Tuning a minibinder against a NirD/YgiW/YdeI family protein

The target was a NirD/YgiW/YdeI family stress tolerance protein from Betaproteobacteria.

Target sequence: MKASKTALLAFPVLVLSSINAAAQYTGPGAQAPIQSVAAALSAKDDSPVDISGHIVKQLTTEKYIFSDGKDQIRVEIDSDIFLGPAINEKTRVRIRGEVEKDFMESPEIDVKAVDVLN

Starting binder sequence: GGELISETENYKIYRFTFELKTEAELKAKVEELKNDPVFAHGIWEVEQEGDIWILNAYKVKPQ

Folding the sequences together gives this model.
């Protein structure tokens, strides 16, 4: 005995307000984010960054070169991070994340959020 | 010389690839890059391919 149900297609009405913002504590004890690539290149591991510039080249699926106009650094942007509108090398962006240092590789930023700027 | 891998209105990007047979050779190359004025603030990454190490260094030239 099988009953056919009329399925109402419930559109997932919830447009996820997928916000790219990483929450940042700014009260006592907080570390101010690094705002230049040059400073990020010499910063300690896990230092917070908040830098504006351009993503100038994709190297691999999740690795890119980022430039703040003066200096360049590797960045990792996981494929599940929302980037908003399509972006290219001419799109000005704000990246937030943390410096990641590896023993054998040049420093990089582990990107937690990307915001398109006008 | 390096291989031109990207050219846009604002940048040329060159890739230099090094094949290194041992971890000791890799460490030596990394120290060389850290002390080279051309690459000291540059970009490089490393992968292991079988028994060898591949180091790719990148030079980004504004234009």
């Amino acid at each position: 005995m099988k009953a056919s149900k009329t399925a109402l297609l419930a559109f997932p009405v919830l447009v996820l307000s997928s916000i790219n913002a990483a929450a940042q504590y700014t009260g006592p004890g907080a570390q101010a984010p690094i705002q230049s690539v040059a400073a990020a290149l010499s910063a300690k591991d896990d230092s917070p960054v908040d830098i504006s510039g351009h993503i100038v080249k994709q190297l691999t699926t999740e690795k890119y070169i980022f430039s703040d106009g003066k200096d360049q650094i590797r960045v990792e942007i996981d494929s599940d991070i929302f980037l908003g509108p399509a972006i290219n090398e001419k799109t000005r962006v704000r990246i937030r994340g943390e410096v990641e240092k590896d023993f054998m590789e040049s420093p990089e930023i582990d990107v937690k959020a990307v915001d398109v700027l006008n | 010389g390096g291989e031109l891998i990207s050219e846009t209105e604002n940048y040329k990007i060159y890739r230099f690839t090094f094949e290194l047979k041992t971890e000791a050779e890799l460490k030596a190359k990394v120290e060389e890059l850290k002390n080279d004025p051309v690459f000291a603030h540059g970009i490089w990454e490393v992968e292991q391919e079988g028994d060898i190490w591949i180091l790719n260094a990148y030079k980004v030239k504004p234009q």

All structures and binding effects described here were computed, and only experiments could confirm them.

Trial 1 made the replacement W44→N in the binder's third strand. The tryptophan lay against target E105 and S106, paired its backbone with S106 and hydrogen-bonded to the backbone of target M104. The predicted binding verdict was much worse, so the starting sequence remained the working design. Asparagine kept these contacts and added a hydrogen bond to the target's S106 backbone, which suggests that polar bonds could not make up for the loss of the broad indole ring.

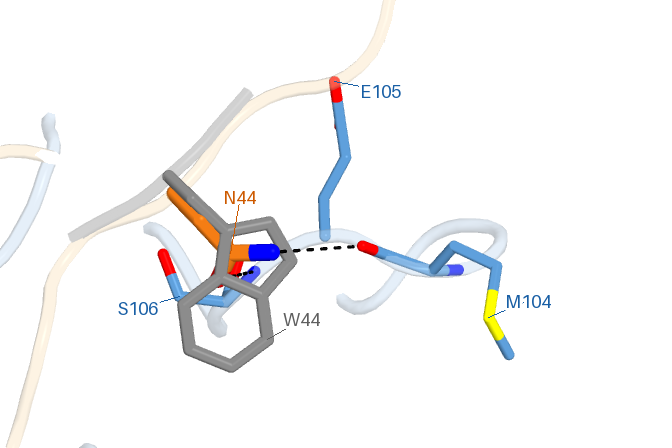
W44→N beside target M104, E105 and S106, with the old side chain in gray, the new one in orange and target residues in blue. Dashes in these pictures mark polar contacts in a single prediction; some don't hold up in repeat predictions, and the text doesn't count them.

Trial 2 tested V30→F in the binder's first helix, where valine touched target M104. In silico, the variant's affinity declined relative to the working design. Phenylalanine still met that methionine, but binder W44 lost its hydrogen bond to the M104 backbone. The larger ring may have crowded this target loop.

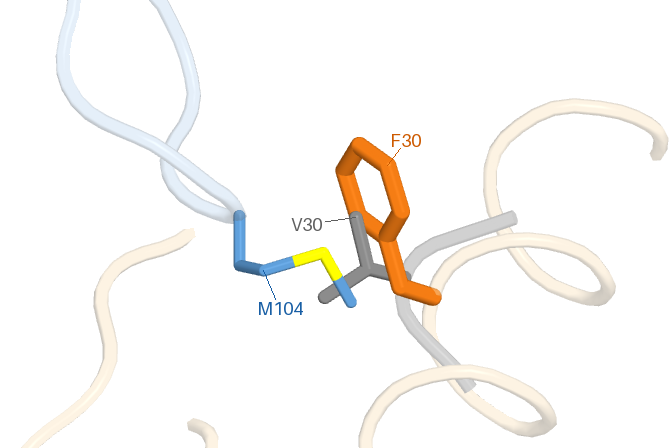
V30→F next to target M104.

Trial 3 introduced T8→V in the binder's first strand, at a threonine resting on target E89. The replacement was predicted to weaken binding. Valine kept the contact, and binder H41 gained one with target L41. Exchanging a hydroxyl for a methyl group plausibly gave the charged glutamate a less suitable neighbor.

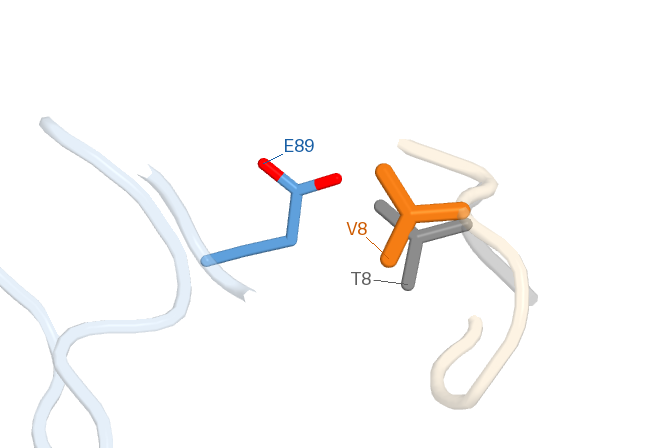
T8→V next to target E89.

Trial 4 made K27→M in the binder's first helix, where lysine leaned on target M104. The computed verdict was that binding held about steady, and the working design was left alone. Methionine touched the same residue, probably offering much the same nonpolar surface as the lysine's carbon chain.

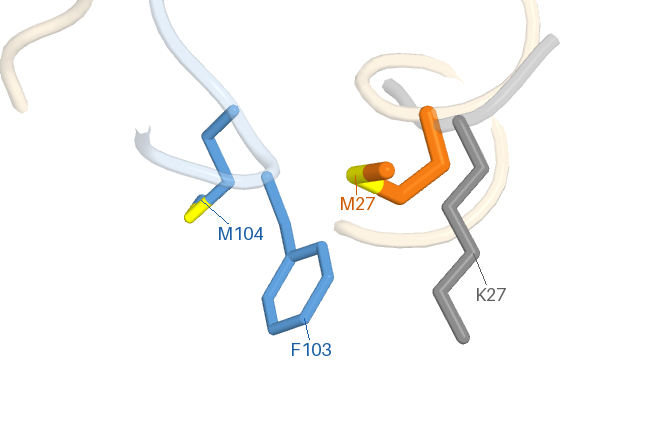
K27→M with target F103 and M104.

Trial 5 combined I13→Y in the binder's second strand with E23→I in its first helix. The isoleucine sat against target K57 and I65, while the glutamate only grazed target M104. In silico, affinity fell far below that of the working design. Binder I23 settled against M104, and Y13 kept the old contacts while reaching target V56 and hydrogen-bonding to its backbone. However, binder T8 left target E89, and binder Y11 lost its hydrogen bond to target S67. The bulky tyrosine may have displaced its neighbors, though the effects of the two replacements could not be separated.

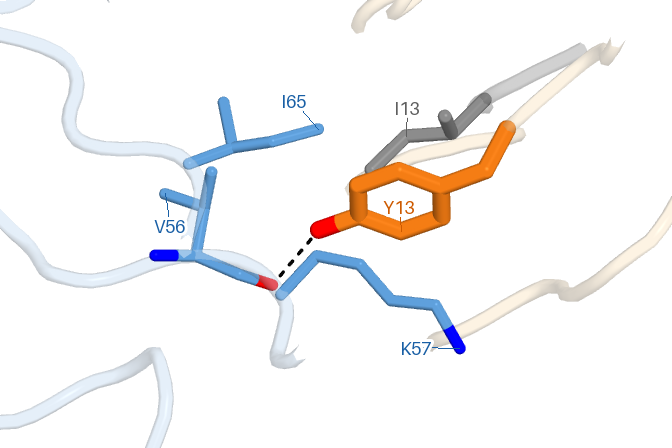
I13→Y among target V56, K57 and I65.

Trial 6 tested Y58→Q in the binder's fourth strand, where tyrosine lay against target L59. The replacement was predicted to weaken binding greatly. The variant could not be placed reliably on the target, so no new contacts could be read. A flexible, polar glutamine was probably a poor substitute for an aromatic ring beside leucine.

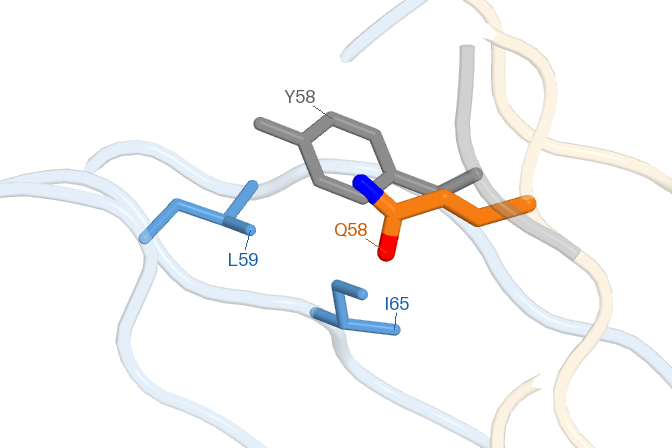
Y58→Q near target L59 and I65.

Trial 7 made I13→Q, changing the binder isoleucine that touched target K57 and I65. The modelled binding verdict was much worse, and no dependable bound arrangement emerged. Target I65 and the carbon chain of K57 likely needed a nonpolar partner, whereas an amide is costly to bury unless it finds hydrogen bonds.

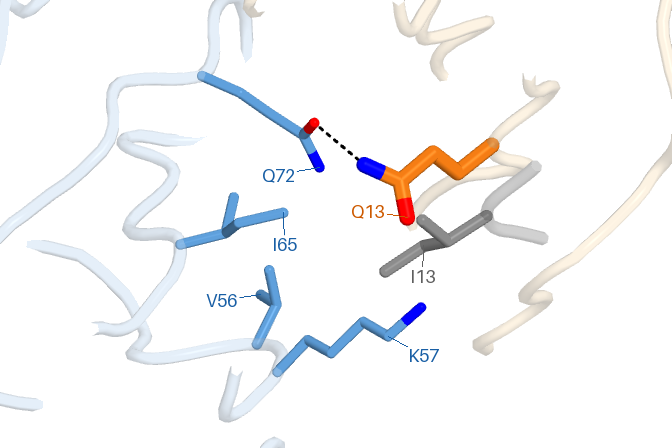
I13→Q with target V56, K57, I65 and Q72.

Trial 8 introduced V60→Y in the binder's fourth strand, where valine contacted target I65 and Q72. In silico, affinity improved over the working design, and Y60 was carried forward. Tyrosine kept Q72 and reached target V56, while binder Y58 picked up the contact with I65. Binder Y11 moved its hydrogen bond from target S67 to the V56 backbone. The ring seems to have covered surface beyond the reach of valine.

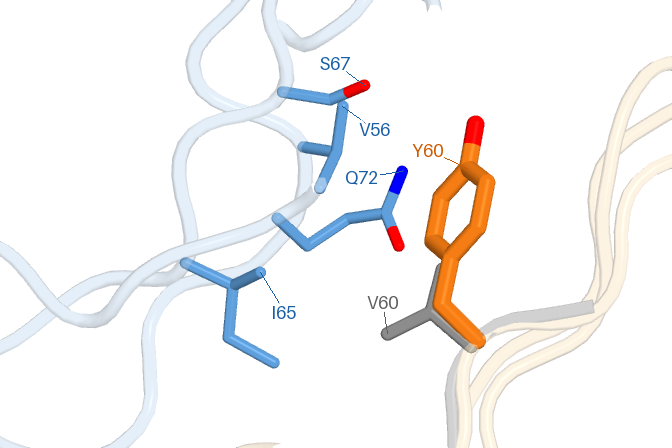
V60→Y among target V56, I65, S67 and Q72.

Trial 9 tested E45→M in the binder's third strand, where glutamate lay against target R74 and formed a salt bridge with it. The replacement was predicted to strengthen binding, and M45 joined the working design. Methionine stayed against R74 and also touched target L59, T60 and K63, while binder K34 gained a hydrogen bond to the backbone of target F103. Broader nonpolar contact, which the long stems of lysine and arginine can supply, apparently outweighed the lost charge pair.

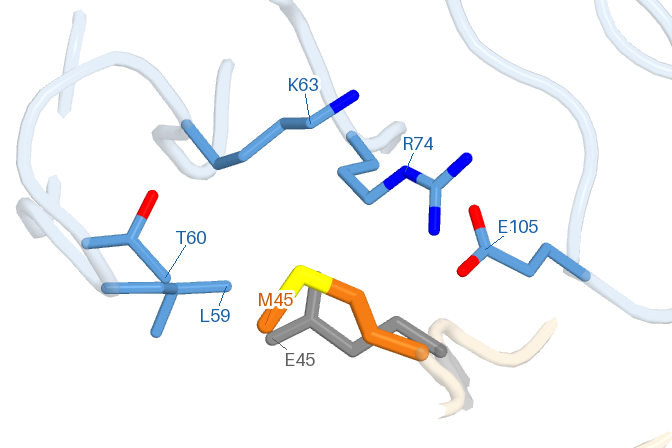
E45→M with target L59, T60, K63, R74 and E105.

Trial 10 paired L26→T with K27→E in the binder's first helix, where both old residues touched target M104. The computed verdict was improved binding, and both replacements were kept. Each new residue still met M104, E27 also reached target F103, and binder V46 gained contact with M104. Binder M45 lost target T60, and a backbone hydrogen bond from binder W44 to target R74 disappeared. The helix may have fitted the target loop more closely, but neither replacement could be credited alone.

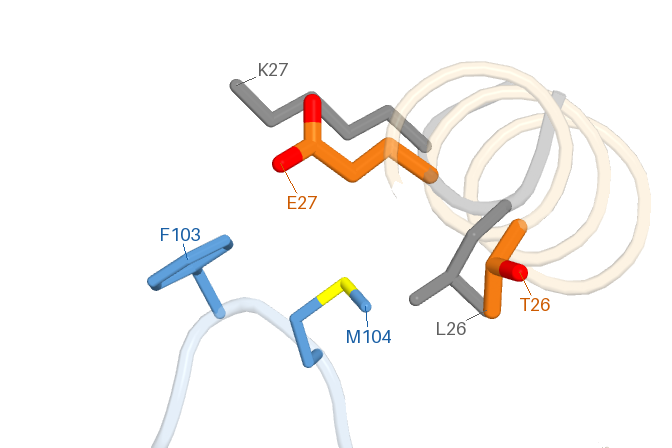
K27→E and L26→T beside target F103 and M104.

Trial 11 combined W44→F with P62→R in the binder's third and fourth strands. The tryptophan engaged target M104, E105 and S106, while the proline had no lasting target contact. In silico, affinity declined relative to the working design. Phenylalanine preserved the contacts with E105 and S106 but lost the hydrogen bond to M104, and arginine bonded to the backbone of target G69. The smaller ring, which lacks a hydrogen-bond donor, was a plausible cause, although R62 may have contributed.

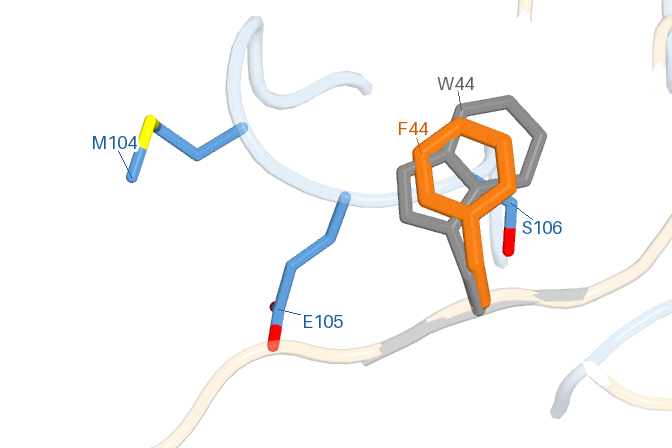
W44→F beside target M104, E105 and S106.

Trial 12 made W53→R and Y60→S in the binder's fourth strand. The tryptophan touched target M104, and the tyrosine spanned target V56 and Q72. Together the replacements were predicted to weaken binding severely. Arginine found no stable contact, and serine only hydrogen-bonded to Q72. Binder Y11 also came away from target V56, and binder I13 from target K57. Removing aromatic surface from two patches probably loosened the interface, with each replacement's share unknown.

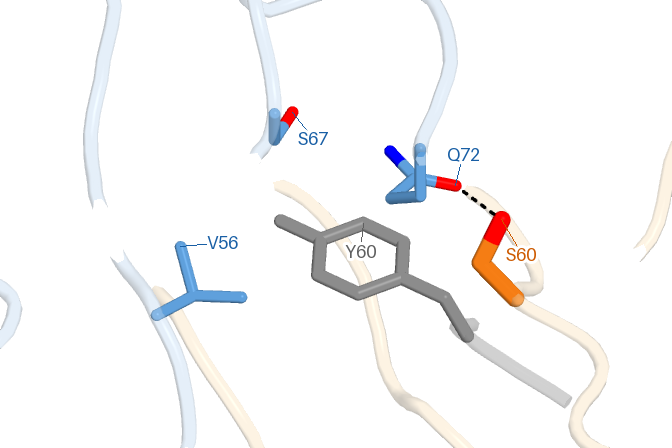
Y60→S with target V56, S67 and Q72.

Trial 13 tested V46→N in the binder's third strand. Valine nestled against target M104 and E105, and its backbone hydrogen-bonded to E105. The predicted binding verdict was much worse. Asparagine kept that bond and added others to E105 and the M104 backbone, but the nonpolar contacts vanished and the binder shifted on the target. The new polar bonds apparently did not repay the loss of a snug fit.

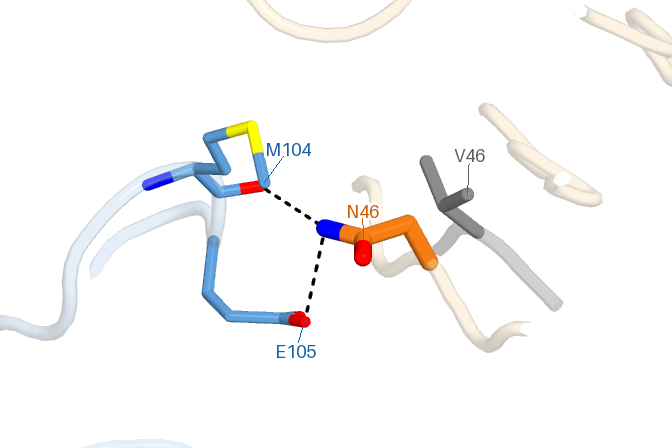
V46→N next to target M104 and E105.

Trial 14 introduced Y60→I, replacing the binder tyrosine that lay on target V56 and Q72. In silico, affinity dropped below that of the working design. Isoleucine touched target I65 and Q72, as the original valine had. Binder Y11 switched its hydrogen bond back to target S67, and binder I5 lost contact with target K57. This reversal supported the idea that the tyrosine's reach toward V56 mattered.

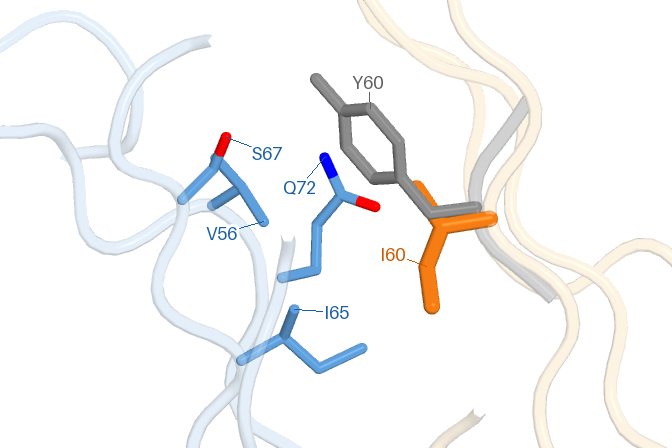
Y60→I among target V56, I65, S67 and Q72.

Trial 15 made G2→A in a binder loop, at a glycine with no persistent target contact. The replacement was predicted to leave binding essentially as it was, and it was not adopted. Alanine did not engage the target either, so its extra methyl group presumably had little to act on.

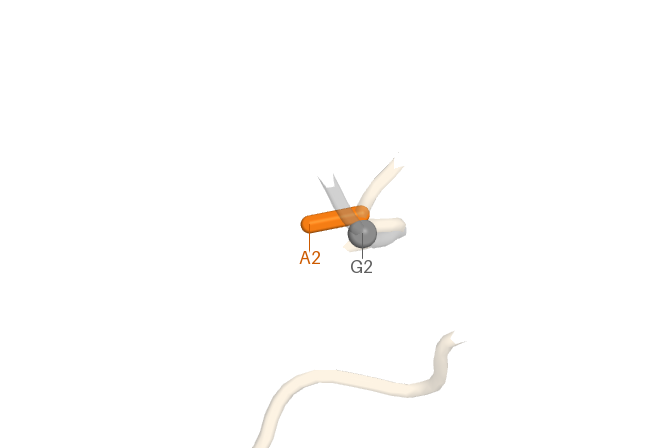
G2→A, with no target residue near enough to be drawn.

Trial 16 tested I13→R at the binder's second-strand contact with target K57 and I65. The computed binding verdict was much worse, and the variant had no trustworthy position on the target. Arginine would have brought a long, positively charged side chain beside a lysine and a hydrophobic residue. Taken with the tyrosine and glutamine variants, this suggested a site suited to something compact and nonpolar.

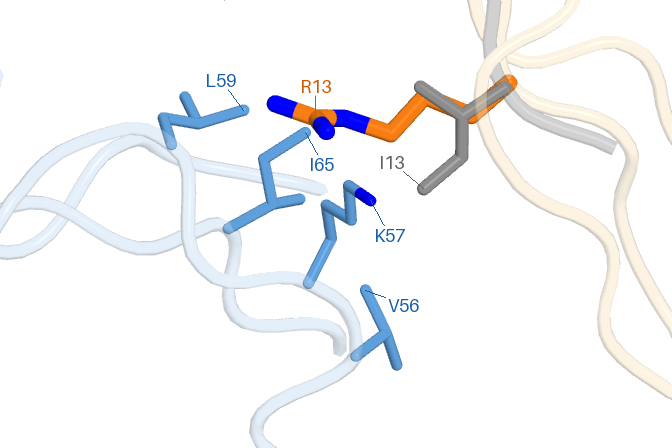
I13→R laid onto the earlier design's pose, with target V56, K57, L59 and I65.

Trial 17 paired E7→D in the binder's first strand with W44→F. The glutamate made no consistent target contact, while the tryptophan held target M104, E105 and S106. In silico, affinity declined relative to the working design. Aspartate stayed out of the interface, though neighboring binder S6 traded its close contact with target K57 for a hydrogen bond. Phenylalanine again lost the bond to M104. That shared loss pointed toward W44→F as the cause, although it was never tested alone.

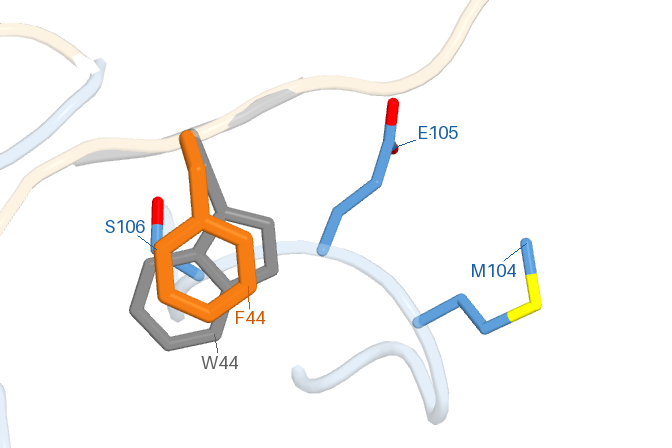
W44→F with target M104, E105 and S106.

Trial 18 combined W44→N and Y60→L, replacing the binder tryptophan on the target's M104 to S106 loop and the binder tyrosine on target V56 and Q72. The pair was predicted to weaken binding sharply, and no reliable complex emerged. W44→N had been very damaging alone and may have been sufficient here, so the part played by leucine remained uncertain.

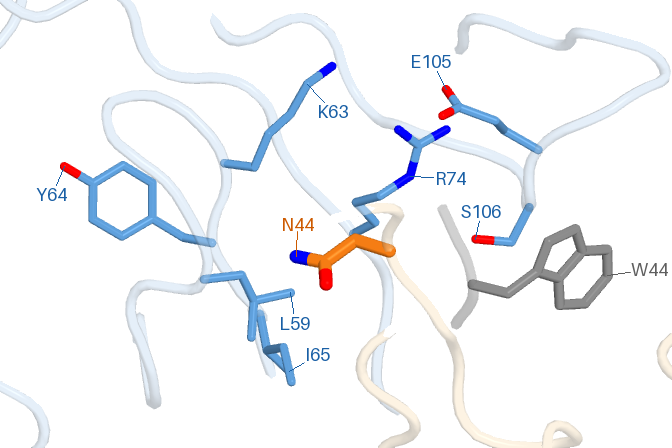
W44→N laid onto the earlier design's pose, with target residues including K63, R74, E105 and S106.

The best design overall was the one from trial 10, carrying L26→T, K27→E, E45→M and V60→Y. Its interface was modelled with confidence, and its predicted binding was far better than that of the starting binder.

Final binder sequence: GGELISETENYKIYRFTFELKTEAETEAKVEELKNDPVFAHGIWMVEQEGDIWILNAYKYKPQ

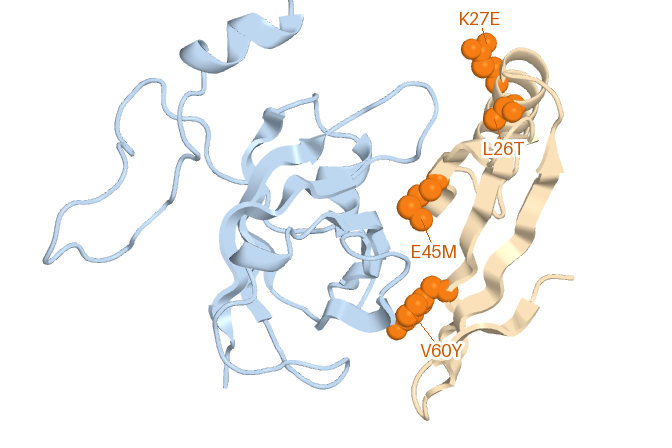
The whole final complex, with the target in pale blue, the binder in pale orange and the side chains that differ from the start as orange spheres.

Along the target's F103 to S106 loop, the predictions favored tryptophan at binder position 44, offering a broad ring and a hydrogen-bond donor alongside the backbone pairing, and small nonpolar valines at positions 30 and 46. Binder T26 and E27, favored as a pair, joined W53 around target M104. Across the target's strands and nearby L59, they favored a compact hydrophobic residue at binder position 13, a long nonpolar one at 45, and tyrosines at 58 and 60. Binder I43 also lay against target I65, Q72, I73 and R74, but was never varied.

The predictions argued against polar or charged side chains at binder position 13, amides at 44, 46 and 58, a bulky ring at 30, and smaller substitutes for the tyrosine at 60. On this target, they generally favored well-fitted nonpolar and aromatic contact over added hydrogen bonds.